# Fitting a nanobody to a mixed surface on a Quinella phosphatase

This site on a protein-tyrosine-phosphatase from an unclassified Quinella asks a binder to satisfy two kinds of chemistry at once. Loops carrying acidic side chains, amides and backbone carbonyls need polar partners, while nearby leucines and a valine call for a nonpolar surface. All structures and outcomes described here were predicted by a model, and none was measured.

Target sequence: MVKILFVCSGNTGRSPMAQFVMQKLIDDAGLSGKISVASAASKPTEGGKLHEGIAAKLREENIPYGEHTARQITPADYAENNLIICMDAGNVEQVKAIVGGDPDEKISMILDKDIPWDKNGFATTYADILRGCQALLKKLRM

Starting nanobody (VHH), numbered sequentially along the chain: QVQLVETGGGLVQPGGSLRLSCTASGFTIVSKAMTWYRQAPGKQRELVAVINGRSRSPNYTDSVRGRFTISRDNTKNMVYLQMNSLKPEDTAVYYCNVLLSDSWGQGTQVTVSS

The predicted pose of the binder on its target:
């Protein structure tokens, strides 16, 4: 499987949303045996849960989601994943510092712009994440 | 010129083996995740295997796990796919590529038939 890790600062909002949105796109395309997804934080609050506003947005869009607990990205995650997809430029720099650089050129942003953490903008956040996930899936299917 | 050339395809009986080779030119593969895809007649191109630029372990789709082995030789700028226990369902044109690239070579035909 191609292994994809989504990363944001806290792993309670943007990156778990990206994980669950991408998982639904993968499942709908019949690609569950070919692509796997997970998420992690560059600076987590340990034990943090999925933000309720994000969960509400996922329910509104009929995106299945499961139990989620925030976790720190590690150098082992770098070795295990083929792609590490960040929500903003700050995430990219933090991940590189944590994992010891990017010798495999696998760390990038989900879009050509930052997706900020915005507690009042979950509709925009969802739309941007969906667009990024759709573009990523298109590239993987070719 | 950036180019990927696949070789090593052929006709083989069920249960047989083939080794595919992919030669890259015009760029170095050492830092890049490399893939094998395949396209059967009338189907869309599908992922088979991926190997990280410096990865210690490759990854496979479930249908080929345990039968296929992706490997790389960074000094020769080459990627390989060792295919064992071949089945008729493995019949396809096989392509190598850089992960997420849309620049495809001609591929190499693998035919598994009695």
């Amino acid at each position: 499987m191609v292994k994809i890790l989504f990363v944001c600062s806290g792993n309670t909002g943007r990156s778990p949303m990206a994980q669950f949105v991408m998982q639904k796109l993968i499942d709908d395309a019949g690609l569950s045996g070919k692509i796997s997804v997970a998420s992690a934080a560059s600076k987590p609050t340990e034990g943090g849960k999925l933000h309720e506003g994000i969960a509400a947005k996922l329910r509104e869009e009929n995106i299945p989601y499961g139990e989620h607990t925030a976790r720190q990205i590690t150098p082992a995650d770098y070795a295990e994943n083929n792609l590490i997809i960040c929500m903003d430029a700050g995430n990219v720099e933090q991940v590189k510092a944590i994992v010891g650089g990017d010798p495999d050129e696998k760390i990038s942003m989900i879009l050509d712009k930052d997706i900020p953490w915005d507690k009042n903008g979950f509709a925009t956040t969802y739309a941007d994440i969906l667009r990024g996930c759709q573009a990523l899936l298109k590239k993987l299917r070719m | 010129q950036v180019q990927l050339v696949e070789t090593g395809g052929g006709l083989v009986q069920p249960g047989g083996s083939l080794r595919l080779s992919c030669t890259a030119s015009g760029f170095t593969i050492v830092s890049k995740a490399m893939t094998w895809y395949r396209q059967a007649p009338g189907k869309q191109r599908e992922l088979v295997a991926v190997i990280n630029g410096r990865s210690r372990s490759p990854n496979y789709t479930d249908s080929v796990r345990g039968r296929f082995t992706i490997s790389r030789d960074n000094t020769k700028n080459m990627v390989y796919l060792q295919m064992n226990s071949l089945k008729p369902e493995d019949t396809a044109v096989y392509y190598c590529n850089v992960l997420l690239s849309d620049s495809w070579g001609q591929g190499t035909q693998v035919t598994v038939s009695s």

In the starting complex, the nanobody's CDR1 faced target Glu105, CDR2 lay across the loops bearing Asn82 and Asp104, and CDR3 covered the leucines. Each variant was made from the best design so far, the incumbent, and compared with it. All mutations were in the nanobody.

## CDR2 and the surrounding contacts

Arg54Thr, in CDR2, left predicted affinity essentially unchanged. Like arginine, threonine rested against target Pro103 and hydrogen-bonded to Asp104 through its backbone. It added another bond to Asp104, and nanobody Asn59 gained one to target Asn82. Arginine's charge therefore seemed dispensable, but the new bonds brought no evident benefit, and the starting design remained the incumbent.

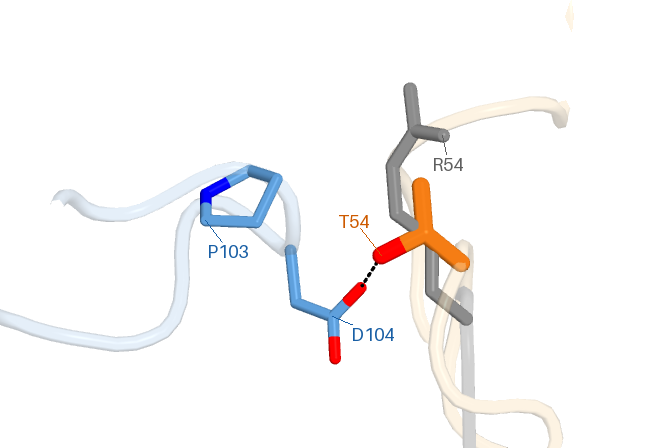
Arg54Thr beside target Pro103 and Asp104, with the old side chain in gray, the new one in orange and the target's residues in blue. These views use one predicted model apiece and draw its polar contacts as dashes; the discussion ignores those that don't recur across predictions.

Combining Ser31Gly in CDR1 with Asn52Pro and Arg54Gly in CDR2 sent computed binding sharply down. The model could not place this variant reliably. Ser31 had hydrogen-bonded to target Glu105, and Asn52 to Asn82 and the backbone of Ala79. Glycine and proline cannot supply those side-chain bonds, although no single mutation could be blamed.

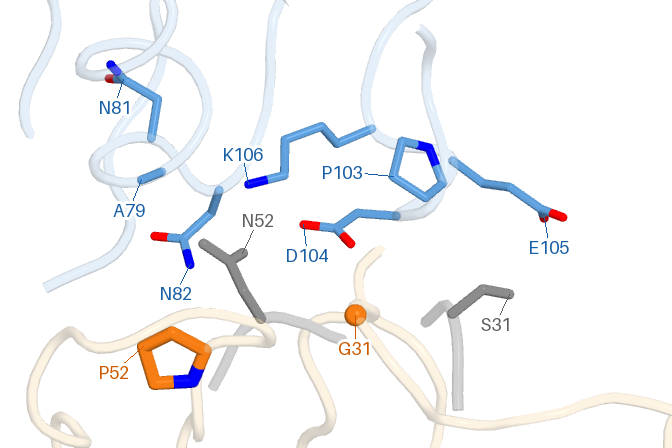
Asn52Pro and Ser31Gly with target Ala79, Asn82 and Glu105.

The variant carrying Arg54Lys and Asn59Leu in CDR2 and Leu99Phe in CDR3 ranked far lower. Its binding mode was uncertain. Asn59 had lain against target Met1 and Lys3, and Leu99 against Val2 and Leu83. Phenylalanine kept the nonpolar character but may have been too large, a possibility confounded by the other mutations.

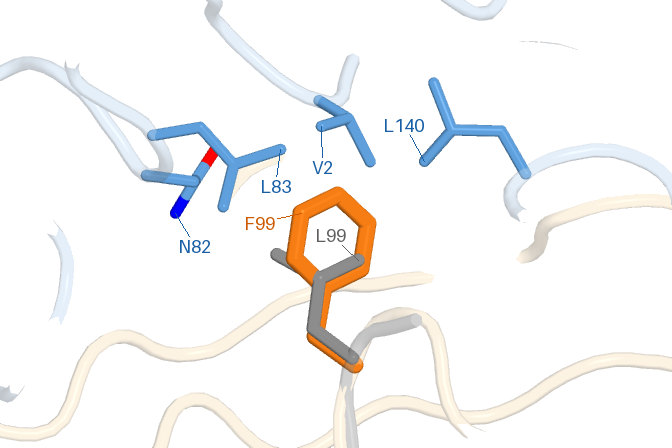
Leu99Phe, overlaid on the incumbent's pose, with target Val2, Asn82, Leu83 and Leu140.

## CDR1 and neighboring positions

Ser31Ile alone had a strongly negative predicted effect. Isoleucine still touched target Glu105 but could not keep serine's hydrogen bond, and framework Tyr37 lost its packing against target Leu140. A branched hydrocarbon probably suited this acidic edge poorly and may have shifted the nanobody slightly.

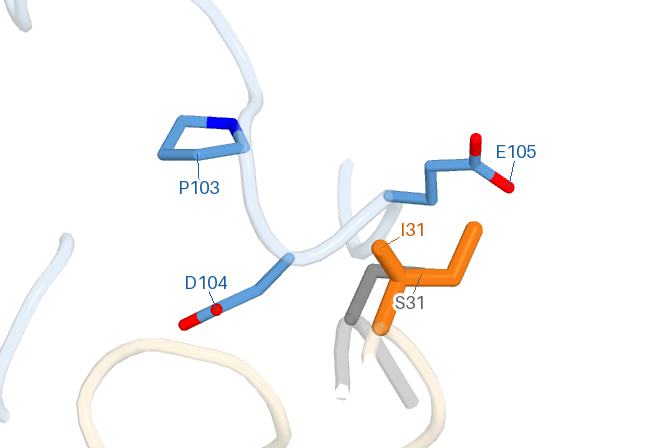
Ser31Ile near target Pro103, Asp104 and Glu105.

With Ala33Val in CDR1, predicted affinity increased. Alanine had made no consistent contact, whereas valine reached target Lys106, whose long hydrocarbon stem can accept a nonpolar neighbor. Elsewhere, nanobody Asn59 hydrogen-bonded to target Asn82, Leu99 settled against that same residue, and Trp104 bonded to the backbone of target Met142, although Leu100 lost contact with Lys139. The added methyl groups plausibly filled spare room, and this variant became the incumbent.

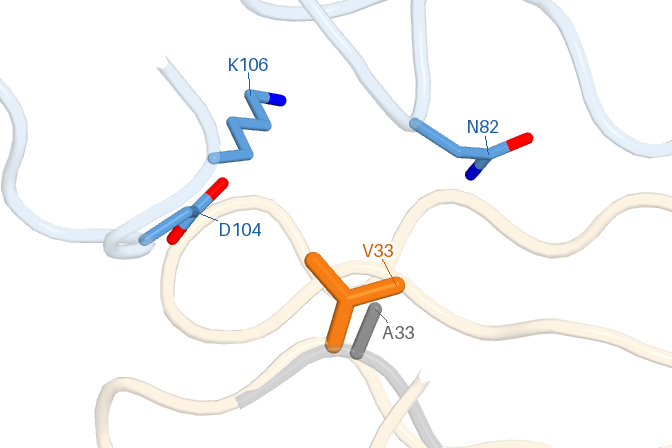
Ala33Val with target Asn82, Asp104 and Lys106.

The CDR2 mutations Val50Gln, Gly53Lys and Asn59Met were together predicted to weaken binding greatly. No dependable complex emerged. Val50 had covered target Val2 and Asn82, Gly53 had grazed Asp104, and Asn59 had contacted Lys3 and bonded to Asn82. Polarity against Val2, bulk at the glycine or loss of the amide could each have contributed.

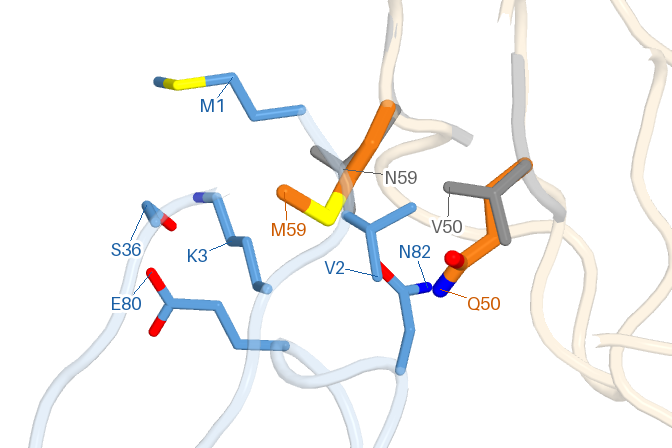
Asn59Met and Val50Gln, overlaid on the incumbent's pose, with target Met1, Val2, Lys3 and Asn82.

Lys32Arg, in CDR1, ranked lower. Lysine had formed a salt bridge with target Glu105, but arginine made only glancing contact. Since the charge was preserved, the pairing apparently depended on lysine's reach and compact tip.

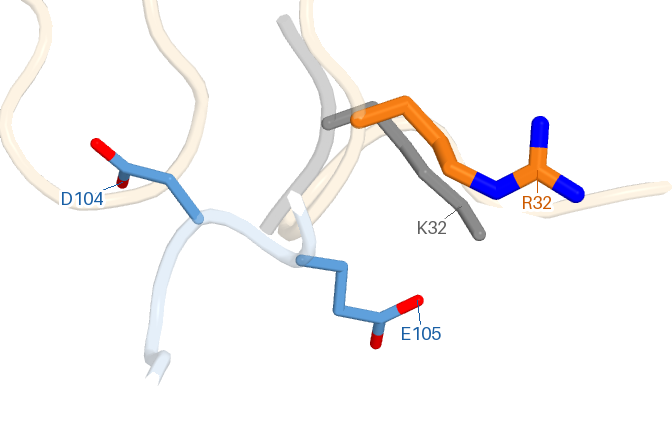
Lys32Arg beside target Asp104 and Glu105.

## CDR3 and the leucine patch

Computed binding fell steeply when Ser31His, Asn59Leu and the CDR3 mutation Leu100Ile were combined. The variant's orientation was unresolved. Leu100 had nestled against target Leu83, Leu136 and Leu140, and isoleucine's earlier branch point might have fitted less well. However, the variant also enlarged position 31 and removed the amide that bonded to target Asn82.

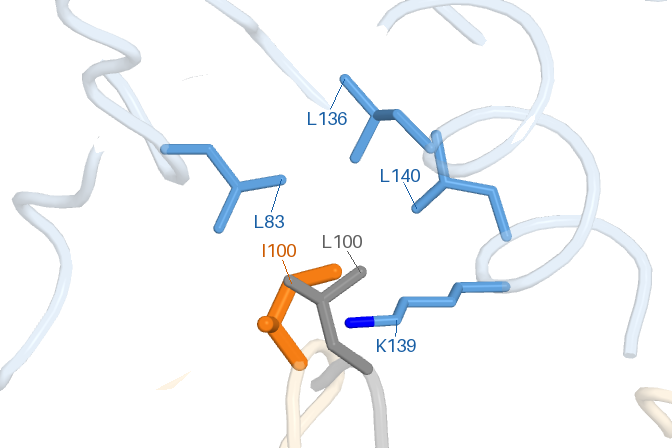
Leu100Ile with target Leu83, Leu136, Lys139 and Leu140.

For Val33Phe, Gly53Ser and Leu100Glu together, the predicted effect was heavily negative. Without a trustworthy structure, the causes could only be inferred. Glutamate would have put a charge among the target's leucines, phenylalanine might have overfilled the space by Lys106, and serine added a side chain close to Asp104.

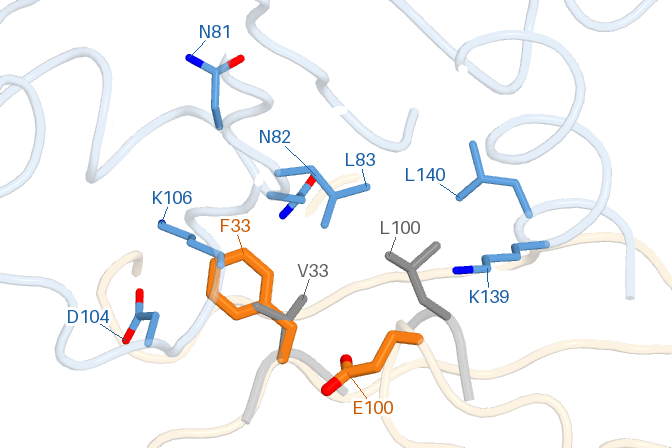
Leu100Glu and Val33Phe, overlaid on the incumbent's pose, with target Leu83, Lys106 and Leu140.

## The Ala79 and Asp104 loops

Arg54Ser and Pro58Ala in CDR2, with Asp102Glu in CDR3, were predicted to strengthen binding. Ser54 gave up the contact with target Pro103, kept the backbone bond to Asp104 and added another bond to it. Neighboring Ser55 now lay against target Ala79 and bonded to its backbone. Position 58 had no lasting contact before or after, while Glu102 brushed target Lys139 as well as the Met142 that aspartate had grazed.

CDR2 may have seated better, but no mutation could take sole credit, especially as threonine had gained a similar Asp104 bond without benefit. All three were carried into the new incumbent.

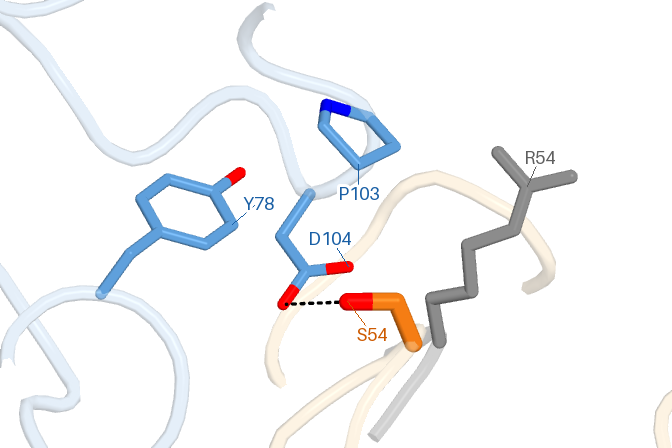
Arg54Ser with target Tyr78, Pro103 and Asp104.

Predicted affinity decreased markedly with Ser31Asn, Val50His and Glu102Pro. The model settled on no clear arrangement. Histidine might have crowded target Val2 and Asn82, and proline might have distorted CDR3 near Lys139 and Met142. The incumbent's Ser31 now touched target Glu105 without a hydrogen bond, suggesting that small size mattered there.

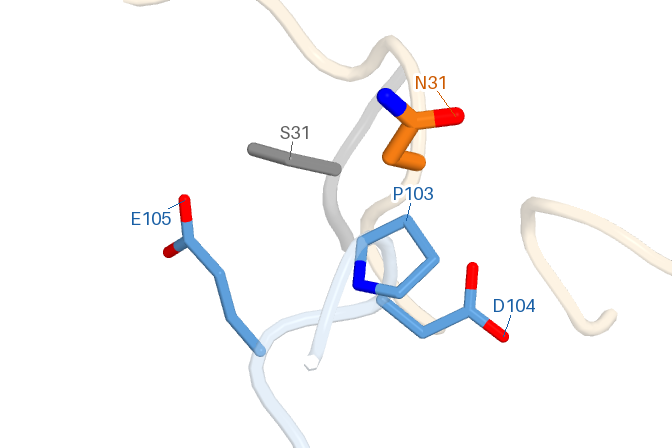
Ser31Asn near target Pro103, Asp104 and Glu105.

Ser54Met made computed binding go down. Methionine restored packing on target Pro103 and retained the backbone bond to Asp104, but lost serine's additional bond. The nonpolar contact apparently did not compensate for removing a small hydroxyl side chain beside the carboxylate.

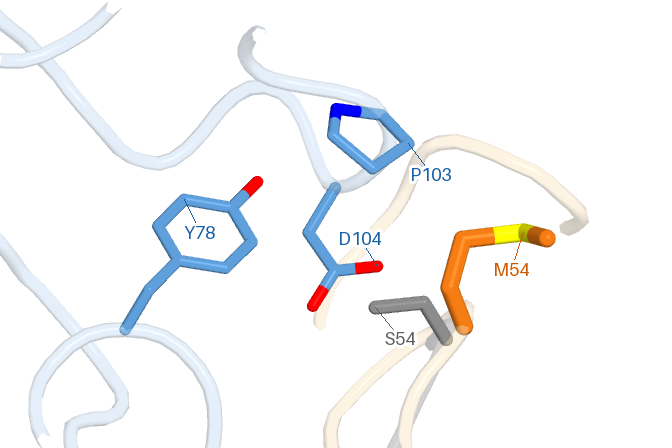
Ser54Met with target Tyr78, Pro103 and Asp104.

Asn52Thr, Leu99Phe and Glu102Val together ranked much lower. Their contacts could not be established. In the incumbent, Asn52 had bonded to target Asn82 and the backbones of Ala79 and Asn81, a network that threonine was unlikely to reproduce. Enlarging Leu99 against Asn82 and Leu83, or removing the charge near Lys139, may also have mattered.

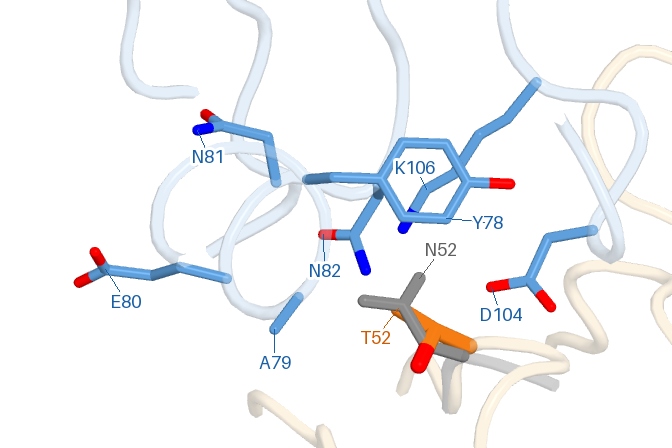
Asn52Thr, overlaid on the incumbent's pose, with target Ala79, Asn81 and Asn82.

On its own, Asn52Ser caused a large decrease in predicted affinity. Serine kept no stable contact with the target. Nanobody Val33 also lost target Lys106, Gly53 lost a backbone bond to Asp104, and Ser55 lost its bond to Ala79. Asparagine's amide, which both donates and accepts hydrogen bonds, thus appeared to anchor the surrounding loops in a way the shorter serine could not.

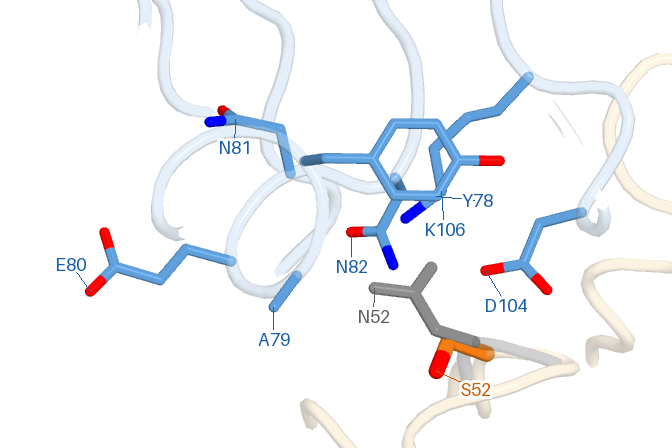
Asn52Ser among target Ala79, Asn81, Asn82, Asp104 and Lys106.

The predicted effect of Val30Thr in CDR1, with Ser54Val and Ser57Tyr in CDR2, was negative. Position 30 lost a faint contact with target Pro103. Tyr57 packed against Lys3 and Glu80, where serine had only skimmed Ala79 and Glu80. Nanobody Asn59 traded its Lys3 contact for a bond to the Met1 backbone, and Leu99 reached target Val2. Val54, like methionine, gained Pro103 but lost the additional Asp104 bond, which may have helped outweigh the new packing.

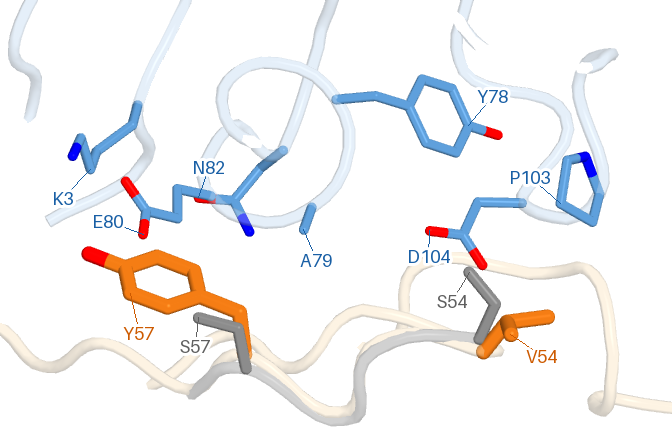
Ser54Val and Ser57Tyr with target Lys3, Glu80, Pro103 and Asp104.

Ser31Met, Val33Ile and Asn52Tyr were jointly predicted to weaken binding severely. The resulting pose was too uncertain to interpret. All three enlarged side chains, facing target Glu105, Lys106 and the Asn82 loop respectively. Losing the Asn52 amide was a likely contributor, though its share was not isolated.

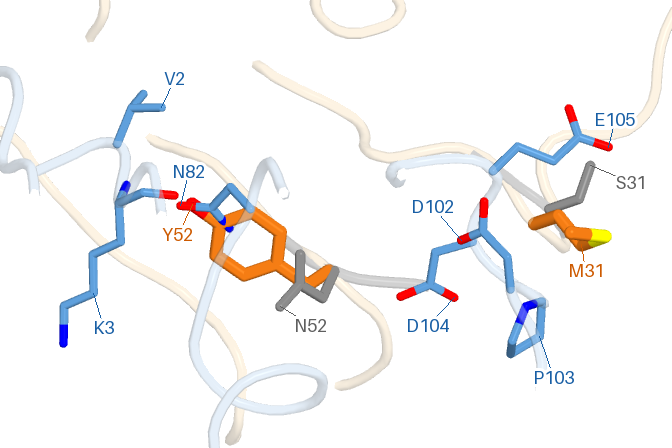
Asn52Tyr and Ser31Met, overlaid on the incumbent's pose, with target Asn82, Asp104 and Glu105.

## The whole interface

The best design carried Ala33Val, Arg54Ser, Pro58Ala and Asp102Glu. It ranked far higher than the start, with a confidently predicted interface.

Its sequence was: QVQLVETGGGLVQPGGSLRLSCTASGFTIVSKVMTWYRQAPGKQRELVAVINGSSRSANYTDSVRGRFTISRDNTKNMVYLQMNSLKPEDTAVYYCNVLLSESWGQGTQVTVSS

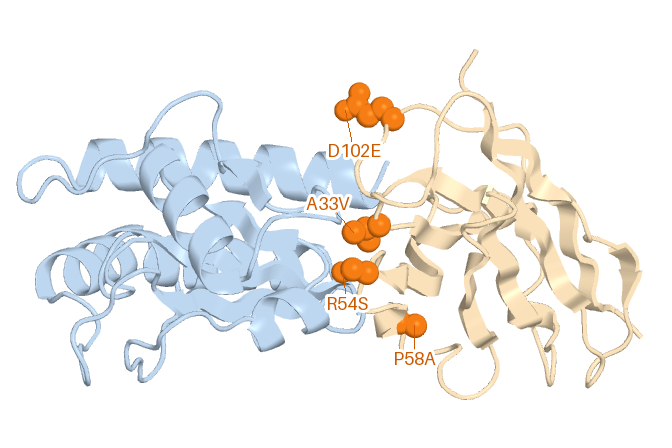
The final complex, with the target in pale blue, the nanobody in pale orange and side chains that differ from the start as orange spheres.

The predictions favored a compact polar CDR2, with Asn52 bonding into the target's Ala79–Asn82 loop and serine at 54 beside Asp104. In CDR1 they favored a small residue at 31, lysine at 32 for target Glu105, and valine at 33 against Lys106.

Nanobody Val50, Leu99 and Leu100 supplied medium-sized nonpolar side chains for target Val2, Leu83, Leu136 and Leu140. Along with Gly53 and Asn59, they were changed only in combinations, so their individual requirements remained uncertain. Framework contacts went untested, including Glu46 with target Lys34, Gln44 with Arg141 and Tyr37 with Leu140.

The predictions argued against shortening Asn52, placing a bulky nonpolar residue at 31, exchanging Lys32 for arginine, or trading the hydroxyl at 54 for hydrophobic packing.